# Minibinder variants against ribosomal RNA small subunit methyltransferase A

The target was ribosomal RNA small subunit methyltransferase A from Tissierellia.

Target sequence: MDRLFKPSVLVQILEEFGFRFTKSLGQNFLIDGNIVRRIADGAGVEEGSNVLEIGPGVGTLTEELLLRGANVLAVEIDKNLVDIHKKTLNYDRVKIIYDDFLRLDTEEIKSYLKGPIKVVANLPYYVTTPIITKILESDLEVESITVMVQKEVANRFAAEAGTKDYGSLSVFINYYAEPKYLFSVPKSVFMPKPNVDSAVVKLEIKKHREDIDKDKLFRVVRGAFSKRRKTILNALSTYGFKNITKTEIAEALKISGIDANRRGETLSPEEFMVLSINFPKIED

Starting binder: MSKFEKFLKIYNKYYDKNKNLLKYLDLLFSLYQFNLGDDDEADKLAQVDVSDEDKKEFEKELKEVFKK

Modelled complex:
């Protein structure tokens, strides 16, 4: 059987198995071998790599990972793909779990993938952030995450402070990883064609900051971005933190070395971390 | 329990009841956790096939998880 990223091969397989697209699951299959290879290159997949693939679809990218000699655990929500995978992904080095990744116990992943994991995913756009959050907040030994997402989401992942795409998601990602915008993906390389272009981003996982209260950090960050055109003092003061005064917020900014007249979007992720350390306790 | 763990409890509560509710819940997670939405996302939320009562119930539960 020729490569799955070829449109003629994909169409033949879908027809052979009577496969029907499920619009609620956001199924858009890659049909371009150059894009498939560039994703695997960007992810750094090589012989013996341990790969967690989320949403293999018909296995277009999965096939490339396996041909490179990876050990692949794939998680697929669409149980209609079982018989297709028996034909397309007949390798000893692949296991496929048919389940919702958001409900999957990470102990099951660890039982199959021993050692550092490279995550690779082509995700439906509306579930991207919950899935990324699960991975980043899990106990999995993740080395990197290489995801194909909507281009606007990719831009927010990789945005630097002071730019228009920089926001709370940018700070959240930066706490866990070093994001790298790898390349744009035109919508024409998918079947069916989505409404918007995609991009591939690599998140290089970095060492956990043990001195940071993550909940407090991200509450401060959400407050700072609640009013993007306001100064950080005014945005935080009007956000509605329980029993925290404007004077207390001004003092936290001063101790942190942050000019209160700056906009929150100009603060680097490190500046947000310092601010969160000095910020008053946020009560529930 | 982390905010994400609280979100997952809500997700699991509704997992078998109505798959359209899960799509709405996923969209609300992105909105409340990251302010990741725009007019197009608001239109997507309006298109999810669930009742206004169910939308209000989910929003109430998620707002409690992601309260300020």
């Amino acid at each position: 059987m020729d490569r799955l990223f070829k449109p003629s091969v994909l169409v033949q397989i879908l027809e052979e198995f009577g496969f029907r697209f499920t619009k609620s699951l956001g199924q858009n299959f890659l049909i371009d071998g150059n894009i498939v290879r560039r994703i695997a290159d960007g992810a750094g997949v090589e012989e013996g790599s341990n790969v967690l693939e989320i949403g293999p679809g018909v296995g277009t990218l999965t096939e490339e990972l396996l041909l490179r000699g990876a050990n692949v655990l794939a998680v697929e929500i669409d149980k209609n793909l079982v018989d297709i995978h028996k034909k397309t992904l007949n390798y000893d080095r692949v296991k496929i779990i048919y389940d919702d990744f958001l409900r999957l116990d990470t102990e099951e992943i660890k039982s199959y993938l021993k050692g550092p994991i490279k995550v690779v995913a082509n995700l439906p756009y509306y579930v991207t952030t919950p899935i990324i959050t699960k991975i980043l907040e899990s106990d999995l030994e993740v080395e990197s995450i290489t995801v194909m997402v909507q281009k606007e989401v990719a831009n927010r992942f990789a945005a630097e402070a002071g730019t228009k795409d920089y926001g709370s998601l940018s700070v959240f990602i930066n706490y866990y990883a070093e994001p790298k915008y790898l390349f744009s993906v035109p919508k024409s390389v998918f079947m069916p064609k989505p409404n918007v272009d995609s991009a591939v981003v690599k998140l290089e996982i970095k060492k956990h900051r043990e001195d940071i209260d993550k909940d407090k950090l991200f509450r401060v960050v959400r407050g700072a971005f609640s009013k993007r055109r306001k100064t950080i003092l005014n945005a935080l003061s009007t956000y509605g933190f329980k029993n925290i005064t404007k004077t207390e917020i001004a003092e936290a900014l001063k101790i942190s070395g942050i000019d209160a007249n700056r906009r929150g979007e100009t603060l680097s992720p490190e500046e947000f971390m310092v601010l969160s350390i000095n910020f008053p306790k946020i009560e529930d | 329990m982390s905010k994400f763990e609280k979100f997952l409890k809500i997700y699991n509560k509704y997992y078998d009841k109505n798959k359209n509710l899960l799509k709405y819940l996923d969209l609300l997670f992105s909105l409340y956790q990251f302010n990741l939405g725009d007019d197009d996302e608001a239109d997507k939320l309006a298109q999810v096939d669930v009742s206004d009562e169910d939308k209000k119930e989910f929003e109430k539960e998620l707002k409690e998880v992601f309260k300020k």

All structures and outcomes described here were computed, and none was measured.

## The first helix and the central loop

The first trial, Asn12Glu, replaced a residue in the binder's first helix that hydrogen-bonded to target Arg103. The variant ranked far lower than the start and could not be placed reliably on the target. Although glutamate can pair with arginine, target Asp100 lay in the same patch and may have made a negative charge unwelcome.

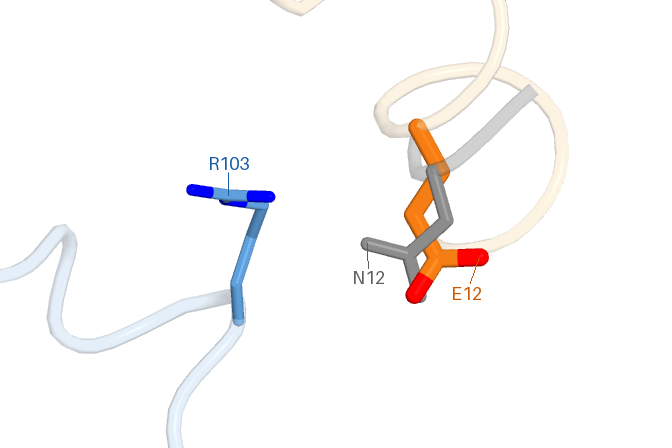
Asn12Glu, with the old side chain in gray, the new one in orange and target Arg103 in blue. Here and below, any dashes link polar atoms that lie close in one sampled model; the discussion ignores those that don't recur across predictions.

Next came Asn35Met + Asp43Glu. Binder Asn35, in the loop after the second helix, grazed target Ser168 and Arg222, while Asp43 in the third helix had no persistent partner. The pair outperformed the start in silico and became the working design. Met35 lay against target Arg222, Phe225 and Ser226, Glu43 remained unengaged, and binder Lys44 met target Tyr125. Extra nonpolar contact from methionine is a plausible explanation, but neither substitution was tested alone.

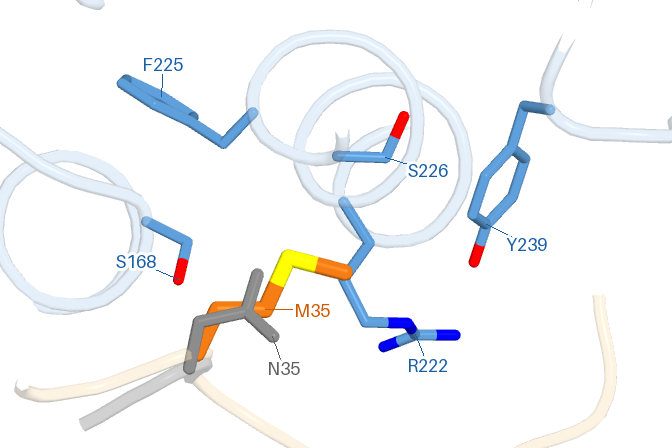
Asn35Met with target Ser168, Arg222, Phe225, Ser226 and Tyr239.

## Around target Arg219, Arg222 and Tyr239

Lys68Glu altered the binder's last residue, which rested on target Tyr239 and made backbone-mediated hydrogen bonds with it and Arg219. This variant ranked higher and was carried forward. Glu68 formed salt bridges with target Arg219 and Arg222, hydrogen-bonded to Tyr239 and touched Phe241. An acid probably suited this basic patch better than another positive charge.

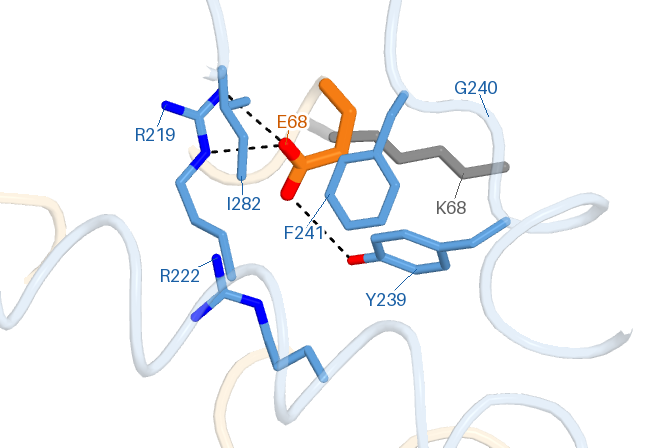
Lys68Glu among target Arg219, Arg222, Tyr239 and Phe241.

Gln33Ile + Glu68Lys undid that substitution and also replaced binder Gln33, which hydrogen-bonded to target Arg222 from the second helix. The result was far inferior by the score, with no dependable binding arrangement. Because the previous working design had tolerated Lys68 and differed only at position 33, suspicion fell on isoleucine, whose side chain cannot hydrogen-bond.

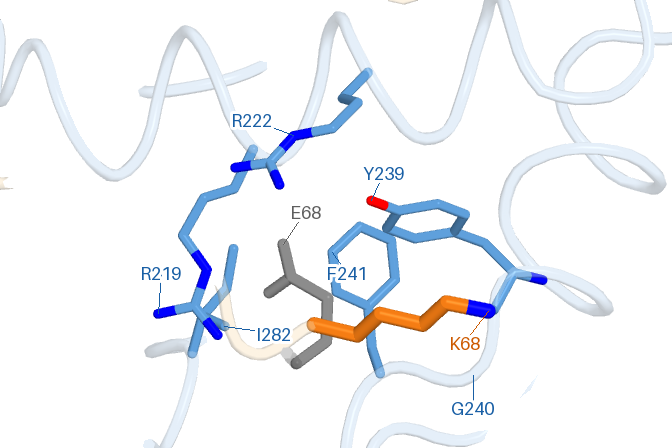
Glu68Lys with target Arg219, Arg222, Tyr239 and Phe241.

Leu36Ile changed a binder loop residue that only brushed target Phe225 and Tyr239. It underperformed the working design in silico. Ile36 settled against target Leu169, while binder Leu8, Lys44 and Glu68 lost their packing against target Leu102, Tyr125 and Arg219, respectively. Branching closer to the backbone may have shifted the loop and, with it, the seating of the binder.

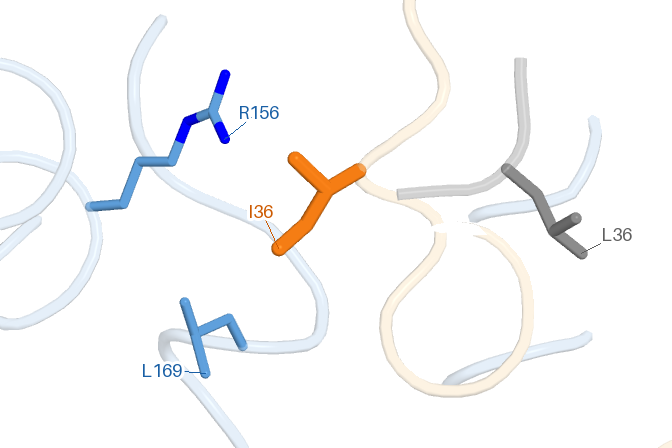
Leu36Ile near target Arg156 and Leu169, with the old binder superimposed on the new pose.

Gln33Gly removed the binder side chain that hydrogen-bonded to target Arg222, this time with no accompanying substitution. It ranked far lower, and no convincing complex emerged. As with isoleucine, loss of the polar contact was a likely cause, and glycine may also have loosened the helix.

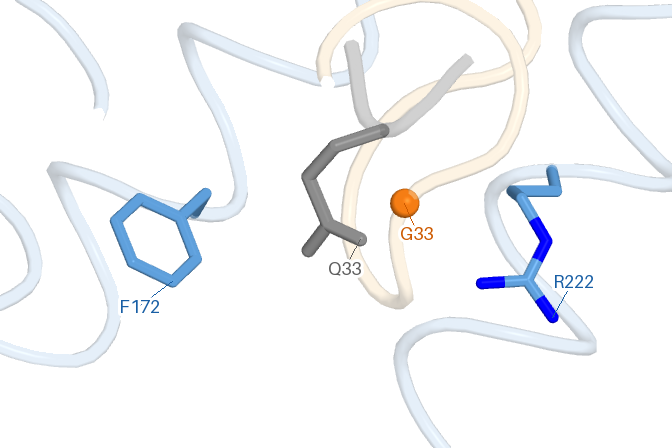
Gln33Gly beside target Phe172 and Arg222.

## The surface from target Asp100 to Pro130

In the binder's second helix, Asp26Ala replaced an acid lying against target Tyr126 and Pro130. The variant was superior by the score and became the working design. Ala26 retained the Tyr126 contact, and no new contacts appeared. The benefit probably came from taking a charge off a largely nonpolar surface, where a carboxylate would shed water without finding a partner.

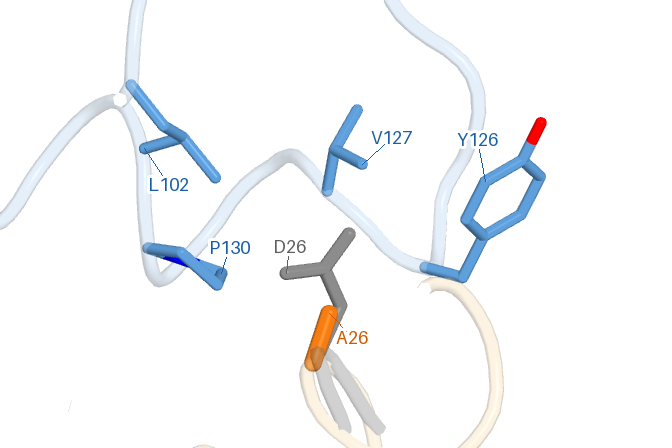
Asp26Ala facing target Leu102, Tyr126, Val127 and Pro130.

Ala26Ser then added a hydroxyl to the small side chain touching target Tyr126. The ranking was essentially unchanged, so alanine stayed. Ser26 made only glancing contact with target Leu102, Tyr126, Val127 and Pro130, suggesting that a small, uncharged polar group was tolerated but added little.

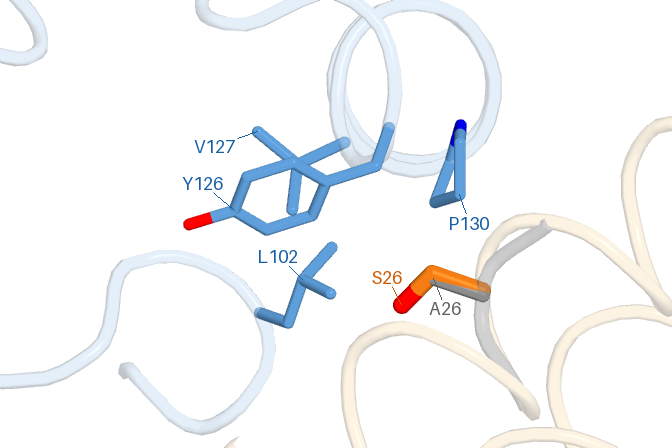
Ala26Ser facing target Leu102, Tyr126, Val127 and Pro130.

Tyr11Trp enlarged a binder aromatic that hydrogen-bonded to target Asp100 and leaned on Asp100, Leu102 and Arg103. It ranked about level with the working design and was not kept. Trp11 preserved the hydrogen bond and the contacts with Leu102 and Arg103, so either ring, each bearing a hydrogen-bond donor, seemed able to serve.

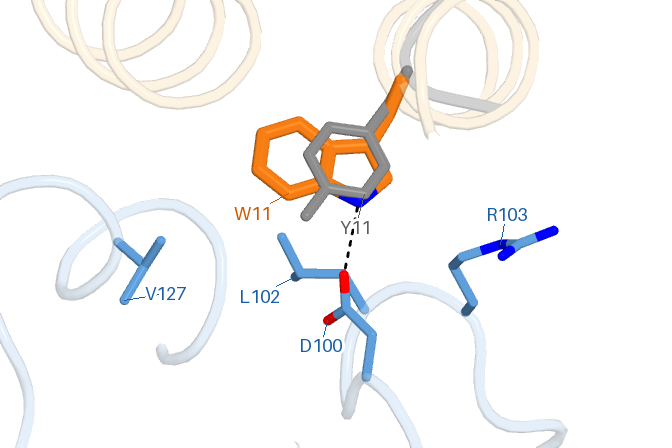
Tyr11Trp with target Asp100, Leu102, Arg103 and Val127.

## The arginine patch and the site around target Phe172

Gln33Glu put an acid in place of the binder amide that hydrogen-bonded to target Arg222. It ranked lower, even though Glu33 formed a salt bridge with that arginine and binder Lys3 gained one with target Asp215. The cost of stripping water from the carboxylate may have exceeded what the ion pair returned.

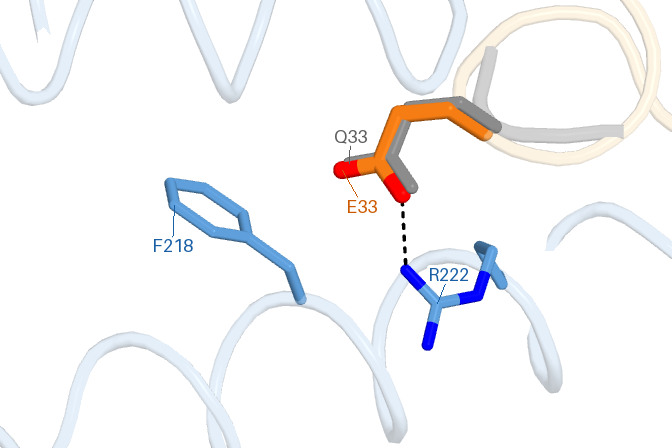
Gln33Glu beside target Phe218 and Arg222.

Ala26Asn + Glu68Lys changed both the alanine on target Tyr126 and the glutamate paired with target Arg219 and Arg222. The combination roughly matched the working design in silico and was not adopted. Asn26 contacted target Pro130, while Lys68 traded the salt bridges for its earlier backbone-mediated hydrogen bonds. Binder Lys3 paired with target Asp215, and binder Phe29 regained target Thr133. These gains may have offset the loss of Glu68, though the trial did not separate the substitutions.

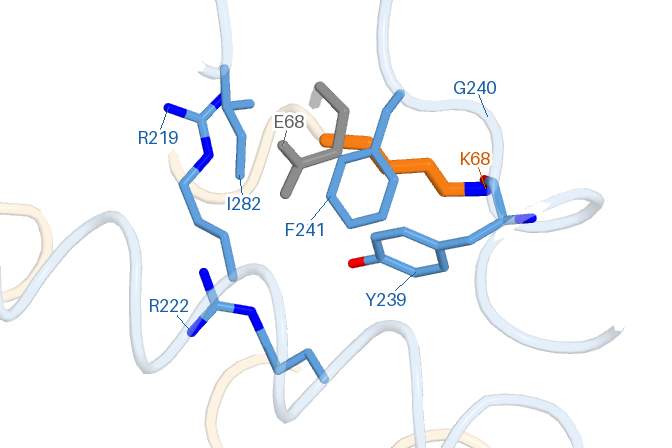
Glu68Lys near target Arg219, Arg222, Tyr239 and Gly240.

Phe34Trp + Glu68Ile replaced the same salt-bridging glutamate, along with a binder phenylalanine nestled among target Thr129, Ser168, Leu169 and Phe172. This pair was inferior by the score. Trp34 kept those neighbours except Ser168, whereas Ile68 lost the polar interactions and only skimmed target Tyr239. The missing charge, the bulkier ring or both could have been responsible.

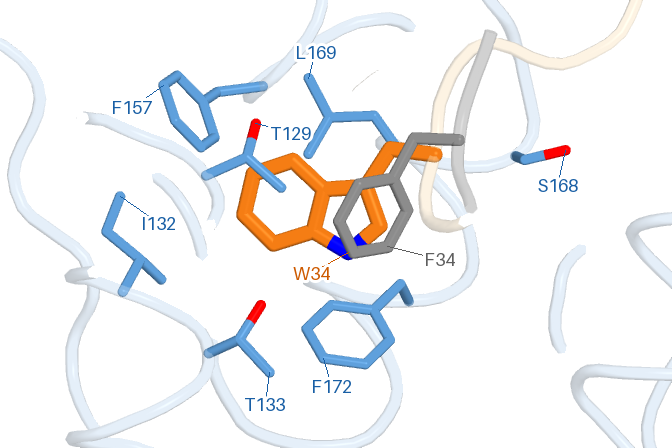
Phe34Trp among target Thr129, Ser168, Leu169 and Phe172.

## Beside target Tyr126 and Pro130

Lys23Ile exchanged a residue in the binder's second helix that rested against target Tyr126. The ranking hardly moved, and lysine was retained. Ile23 lay on the same tyrosine, which suggested that the contact needed only a stretch of hydrocarbon, something both side chains offer.

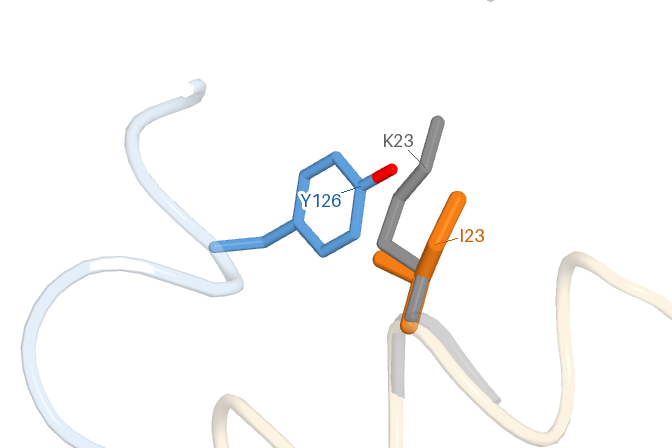
Lys23Ile against target Tyr126.

Phe7Tyr + Ala26Val enlarged binder Phe7, which lightly touched target Pro130, and binder Ala26, which sat on target Tyr126. The variant underperformed by a wide margin in silico. Tyr7 remained at the fringe of target Leu102 and Pro130, while Val26 engaged Tyr126, Val127 and Pro130. The contacts alone did not explain the drop. Valine's poor fit to helices or an unpaired tyrosine hydroxyl might have contributed.

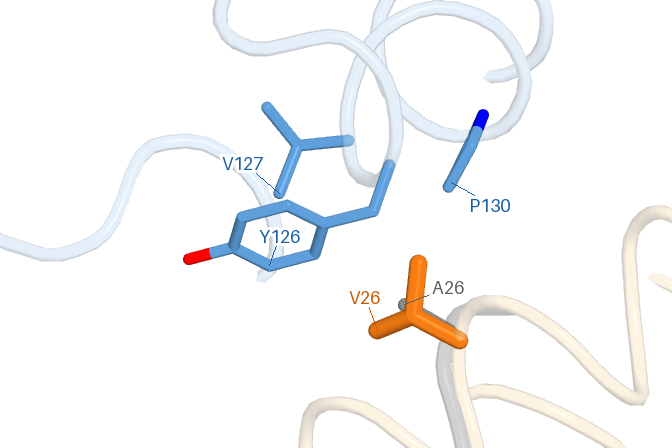
Ala26Val with target Tyr126, Val127 and Pro130.

## The interface as a whole

The best design of the series carried Asp26Ala + Asn35Met + Asp43Glu + Lys68Glu. It ranked far higher than the start, and its interface was predicted with confidence.

Final binder: MSKFEKFLKIYNKYYDKNKNLLKYLALLFSLYQFMLGDDDEAEKLAQVDVSDEDKKEFEKELKEVFKE

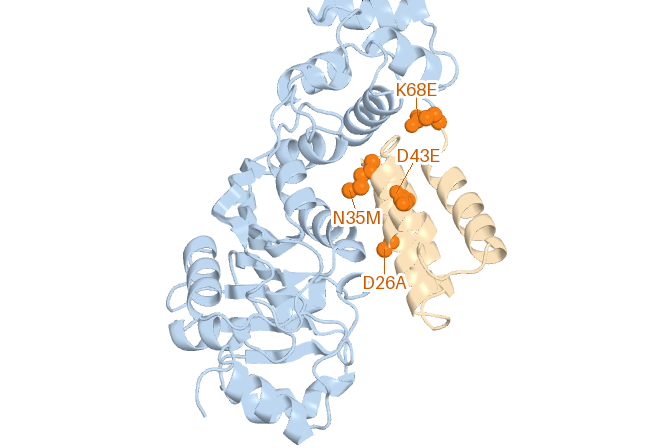
The final complex, with the target in pale blue, the binder in pale orange and side chains that differ from the start as orange spheres.

The predictions favored neutral amides at binder positions 12 and 33, hydrogen-bonded to target Arg103 and Arg222. They favored a small, uncharged residue at 26 against target Tyr126 and, less decisively, an acid at 68 by target Arg219 and Arg222. Met35 and Glu43 were supported only as a pair.

Binder aromatics supplied much of the modelled packing: Phe4, never varied, by target Pro130, Phe34 by target Leu169 and Phe172, and tyrosine or tryptophan at 11 by target Asp100. Position 23 accepted lysine or isoleucine.

The predictions disfavored acids at 12, 26 and 33, glycine or isoleucine at 33, and isoleucine at 36, as well as the combinations Phe34Trp + Glu68Ile and Phe7Tyr + Ala26Val. A nearby target arginine was not enough to make an acid improve predicted binding.